Substitutions in a nanobody designed against ribosomal protein uL23

The target was large ribosomal subunit protein uL23 from Methanococcus maripaludis.

Target sequence: MDAFDVIKTPIVSEKTMKLIEEENRLVFYVERKATKADVRAAIKELFDAEVADINTSITPKGKKKAYITLKDEYNAGEVAASLGIY

Starting nanobody, numbered sequentially rather than by an antibody scheme: QVQLQESGGGLVQAGGSLRLSCAASGYISRNYAMGWYRQAPGKEREFVAAISYGGATKYADSVKGRFTISRDNAKNTVYLQMNSLKPEDTAVYYCAAANALNFDDVGYWGQGTQVTVSS

This is the structural model for those sequences.
Amino acid sequence: MDAFDVIKTPIVSEKTMKLIEEENRLVFYVERKATKADVRAAIKELFDAEVADINTSITPKGKKKAYITLKDEYNAGEVAASLGIY
Amino acid sequence: QVQLQESGGGLVQAGGSLRLSCAASGYISRNYAMGWYRQAPGKEREFVAAISYGGATKYADSVKGRFTISRDNAKNTVYLQMNSLKPEDTAVYYCAAANALNFDDVGYWGQGTQVTVSS
């Protein structure tokens, strides 16, 4: 899957800001058909960042959320800041 | 503050090749895709190609297979190799840094370089 089509929209809330700061974890809506492998590849291909762990869930409206923990060598706060989340 | 400097534009015969370069001054965040847009006289500026920090590429349908975008992160420089050029590729080409998740959100523009393709 084309990396630019996998990651849709950052999810911004007080909860997701804490995940960024405390757990090095980003939260995005992602393409519904995207696998965890697709998400891992997209994060690498878009941002040159390595993923430690991915959890996904489907919202009641059918959108897919991805909780993406970056490896310690990478800073989720830096990624979030440049996306305008901060 | 980031400044983008294009080079490599010029006049070339149809079927020929040209390589554009764009050097960025200052820090470019990982979230930017670097790319090229172009504007022909009397037309709207249109997307040509982009490359993310990690190397993912995207091309407009009109240039696929003819243009190749590449990136040297150590030099803060993006290149556009343009092969099999056509008169309809004639335009001012602008280097840009855009949000990798939304190419309509351009944070920085270059001043542009003219590319003219003669028949």

All structures, and all gains, losses and neutral effects on binding, were computational estimates rather than measurements.

Computationally, the nanobody carrying N31L, Y53L, N99Y and L101E bound far less favorably than the starting design, and had no reliable pose. Binder L101 had rested against target I7, F28, F47 and L83. Placing a charge in this hydrophobic patch was probably costly, although that substitution was not tested alone.

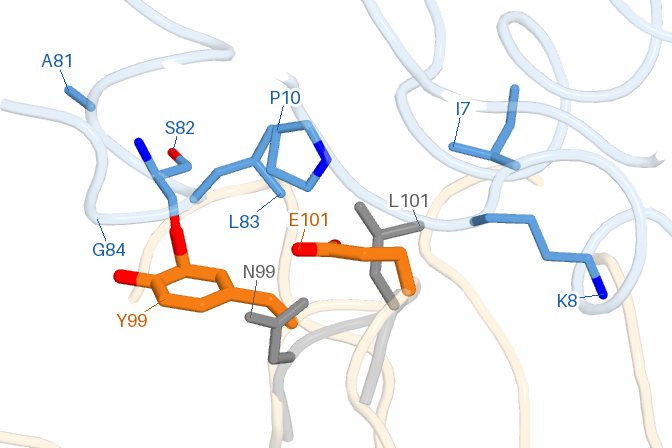
L101E and N99Y near target I7, P10 and L83, with old side chains in gray, new ones in orange and target residues in blue. Here and below, any dashes link polar atoms that lie close in one sampled model; the discussion ignores those that don't recur across predictions.

R30S, N31E, S52D and F103T, when placed in the starting design, shifted predicted binding sharply downward. The variant could not be placed with confidence. It removed the arginine that had paired with target D48 and added acids near target E45 and E78, suggesting charge repulsion as one cause.

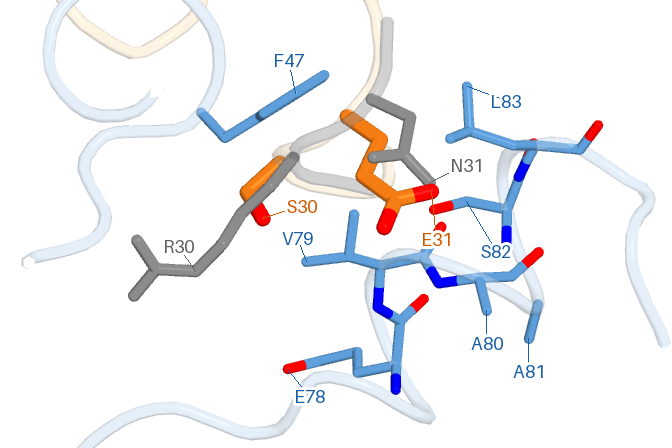
N31E and R30S, overlaid on the earlier pose, near target F47, E78 and S82.

Modelled binding under R30K and K58V was impaired relative to the start, and the pose was uncertain. Lysine kept the positive charge but may not have reproduced arginine's contacts with both the side chain and backbone of target D48. Valine shortened a side chain that had lain against target F4.

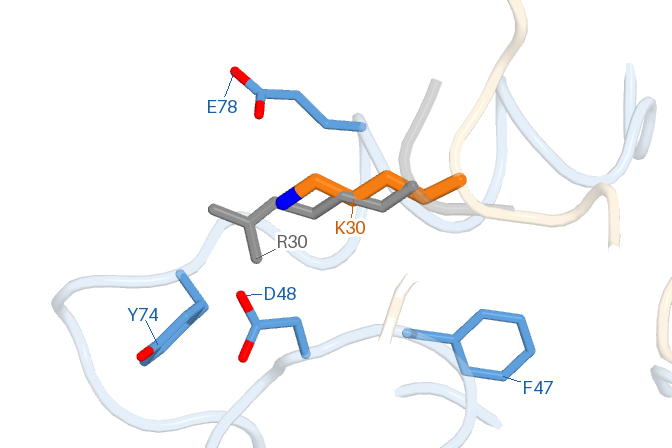
R30K near target F47, D48 and E78.

Predicted affinity following R30S, A33V, A56S and F103R fell far below that of the start. No dependable structure emerged. Binder A56 and F103 had both contacted target F4, so more polar replacements may have suited that aromatic ring poorly, while serine could not retain the salt bridge to target D48.

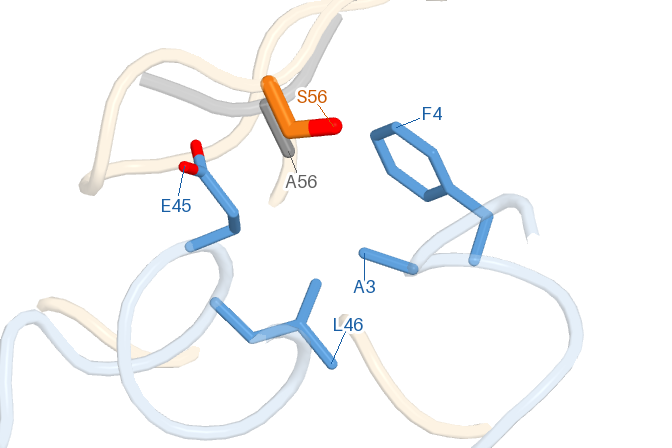
A56S near target F4, E45 and L46.

The variant with S29R, Y53W, A56S and A100I was expected to bind less tightly than the start. Binder S29 had hydrogen-bonded to target S82, and binder Y53 had leaned on target D48. Larger side chains may have crowded these sites, but the model was too uncertain to show this.

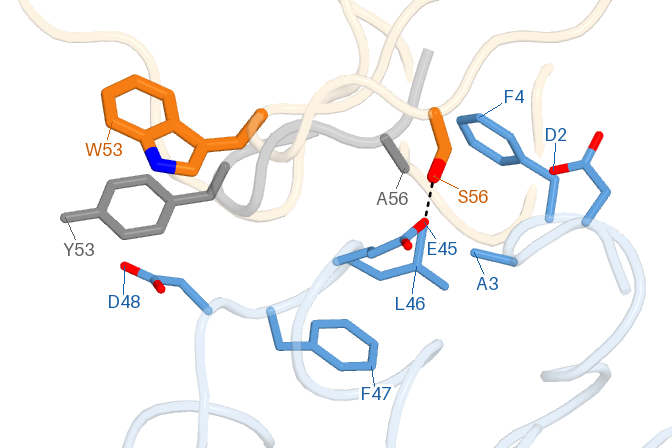
A56S and Y53W near target F4, E45 and D48.

With S29N, R30W, N31H and K58H, the nanobody bound less favorably in the computation than the starting design, and its placement was unresolved. Binder residues 29 to 31 in CDR1 had made polar contacts with target D48, S82 and the V79 backbone, which the replacements may have disrupted.

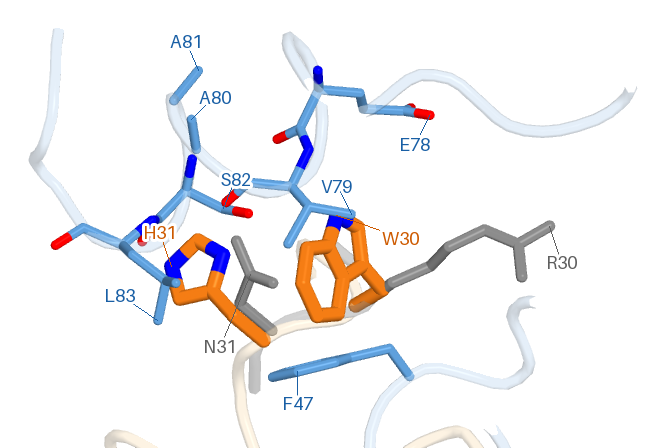
N31H and R30W, overlaid on the earlier pose, near target F47, V79 and S82.

Introducing Y27K and L101W into the starting design shifted predicted binding strongly upward. Binder Y27 had only grazed target E78, whereas lysine formed a salt bridge with it, as did binder R30. Tryptophan kept leucine's hydrophobic partners and also reached target P10, although binder N31 lost some contacts. Charge pairing, broader packing or both could explain the gain. This variant became the current lead.

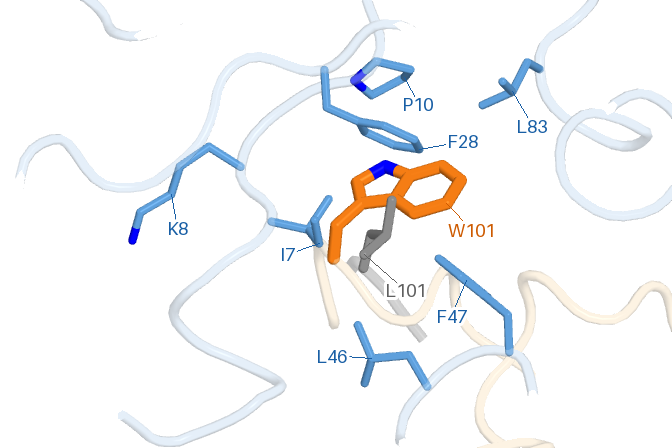
L101W among target I7, P10, F28, F47 and L83.

Computed binding under K58R and W101L was impaired relative to the current lead. Arginine kept the contact with target F4 and added salt bridges to target D2 and D5, but leucine lacked tryptophan's contacts with target P10 and F47. The lost packing may have outweighed the new charge pairs, and the variant was set aside.

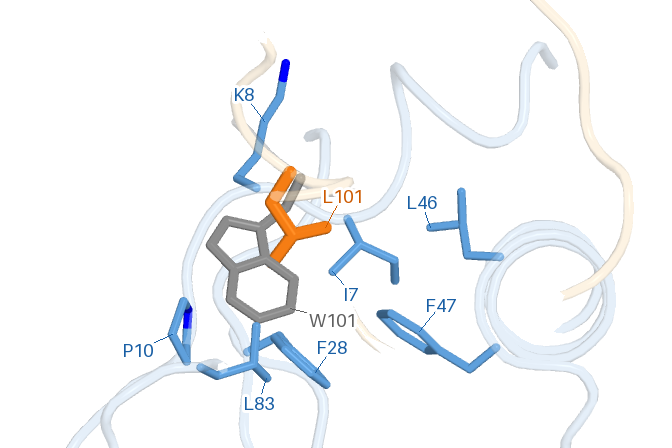
W101L among target I7, P10, F28, F47 and L83.

Following Y53S, K58R, A98I and W101L, predicted affinity increased over the current lead. Only Y53S and A98I distinguished this variant from the previous one, so that pair accounted for the difference between them. Serine gave up tyrosine's packing against target D48 and added hydrogen bonds to the backbone of target L46 and F47, plausibly because a small polar group fitted there. Binder I98 only brushed target S82, but its neighbor N99 gained a hydrogen bond to the target L83 backbone. Binder R58 again paired with target D2 and D5, and binder L101 now reached target F47. All four substitutions were carried forward with Y27K as the current lead.

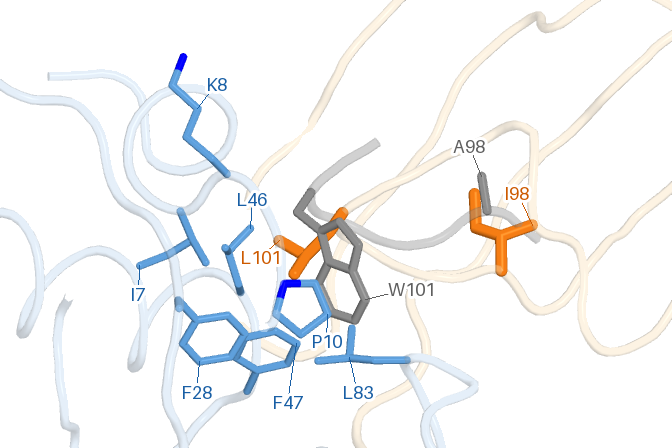
W101L and A98I, with target I7, F28, F47 and L83.

The variant combining N31M, Y32P, S52W and F103Y was expected to bind far less tightly than the current lead. Methionine and tryptophan made packing contacts but lacked the hydrogen bonds from binder N31 and S52 to the backbone of target F47 and E45, respectively. Binder Y103 lost contact with target F4. Added nonpolar contact apparently did not compensate for these losses.

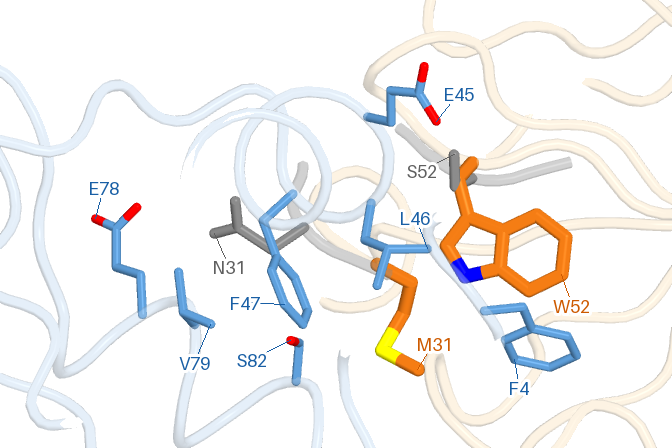
S52W and N31M near target F4, E45, L46, F47 and S82.

In the model, the nanobody carrying G54S and N99G bound much less favorably than the current lead and adopted no trustworthy pose. Binder G54 had shared a backbone hydrogen bond with target E45, possibly in a conformation that favors glycine. N99G removed a side chain that had engaged target L83.

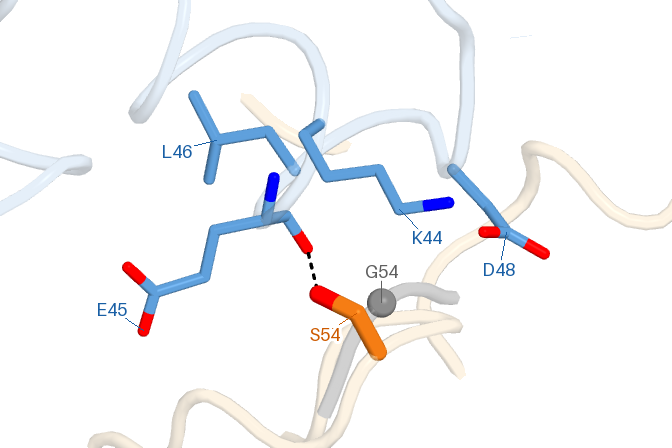
G54S near target K44, E45, L46 and D48.

R30K, G55Q, T57P and L101I, when placed in the current lead, left predicted binding about where it was. The salt bridge to target D48 disappeared, while binder positions 55 and 57 remained peripheral. Isoleucine kept contact with target I7, F28 and L83 but lost target F47, which binder A100 picked up, perhaps in compensation. The substitutions were not adopted.

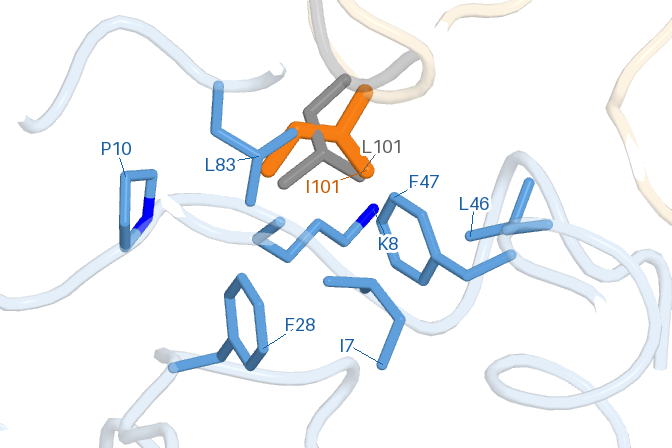
L101I among target I7, F28, F47 and L83.

Modelled binding under R30H, Y32S, T57W and A100L was severely impaired relative to the current lead. Leucine settled against target F4, L46 and F47, where alanine had made little contact. However, the salt bridge to target D48 was lost, contact with target S82 diminished, and binder N31 and S53 each lost a hydrogen bond to the target backbone. Bulk at position 100 may have displaced the neighboring loops.

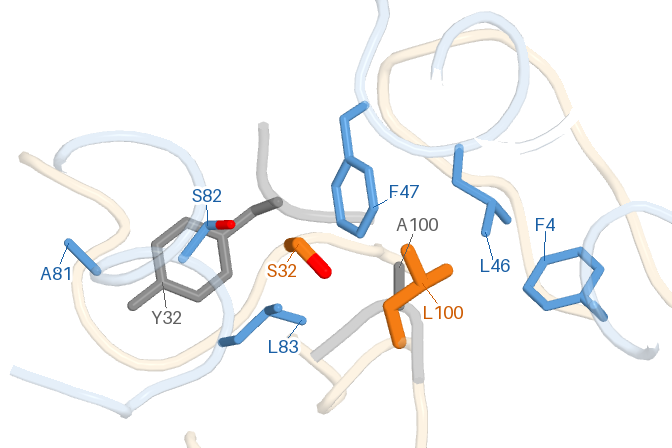
A100L and Y32S near target F4, L46, F47 and S82.

Computed affinity following A56Y and L101M decreased steeply from that of the current lead. Tyrosine retained alanine's contacts with target F4 and E45, and methionine retained leucine's partners while adding target P10. The contacts did not explain this result.

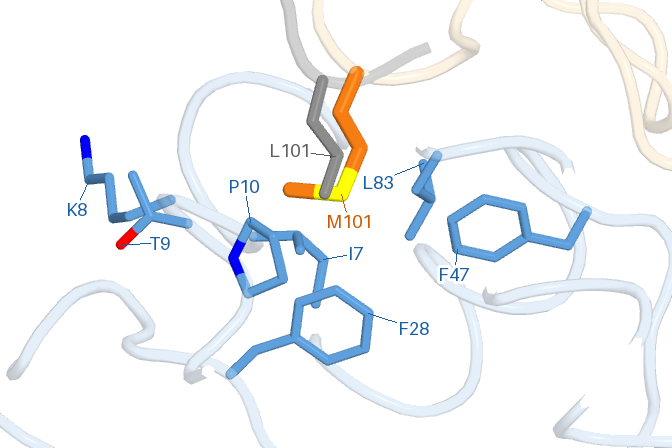
L101M among target I7, P10, F28, F47 and L83.

The variant with S53Y and N99T was predicted to bind much less tightly than the current lead, and its orientation was uncertain. It replaced side chains that had hydrogen-bonded to the backbone of target L46, F47 and L83. Tyrosine had been accommodated at position 53 in earlier designs, so its return may not have been the only cause.

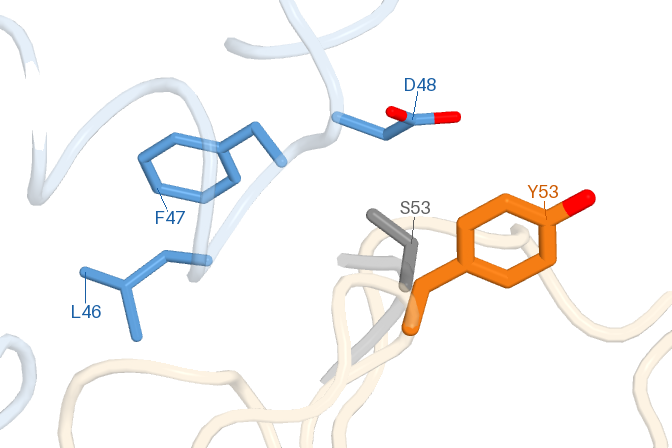
S53Y near target L46, F47 and D48.

Computationally, the nanobody carrying S29H, S52K, R58I and N99Y bound far less favorably than the current lead, with no credible pose. Isoleucine could not maintain the salt bridges to target D2 and D5. The other substitutions enlarged small residues that had hydrogen-bonded to the backbone of target E78, E45 and L83, and probably disturbed that fit.

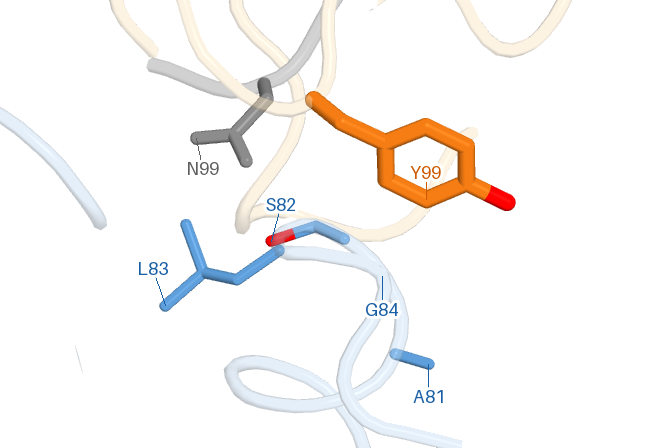
N99Y, overlaid on the earlier pose, near target A81, S82, L83 and G84.

The best design overall carried Y27K, Y53S, K58R and A98I, with position 101 returned to leucine. It was predicted to bind far better than the start, and its interface was modelled with confidence.

Final sequence: QVQLQESGGGLVQAGGSLRLSCAASGKISRNYAMGWYRQAPGKEREFVAAISSGGATRYADSVKGRFTISRDNAKNTVYLQMNSLKPEDTAVYYCAAINALNFDDVGYWGQGTQVTVSS

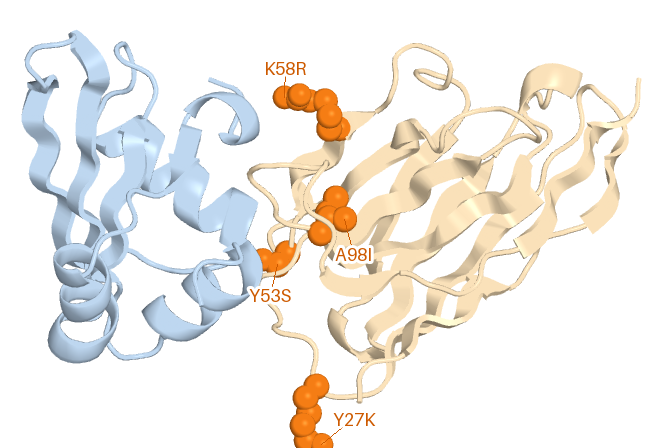
The final complex, with the target in pale blue, the binder in pale orange and side chains that differ from the start as orange spheres.

Overall, the predictions favored a hydrophobic residue at binder position 101 against target I7, F28, F47 and L83. Leucine, tryptophan and isoleucine each appeared in competitive designs, whereas glutamate and methionine appeared only in much poorer combinations. Around this patch, the models favored small or polar binder residues (S29, N31, S52, S53, G54 and N99) that hydrogen-bonded to the target backbone at E45 to F47, E78 and L83. Binder A56, R58 and F103 covered target F4. Basic residues at binder positions 27, 30 and 58 offered partners for target E78, D48 and the D2/D5 pair, although the K27 bridge was not among the final contacts and the R30 bridge was lost in a neutral variant. Because substitutions were always made in groups, these preferences remained inferences. With that limit, the predictions argued against adding acids to the interface, replacing F103, or putting bulky side chains at binder positions 52, 56, 99 and 100.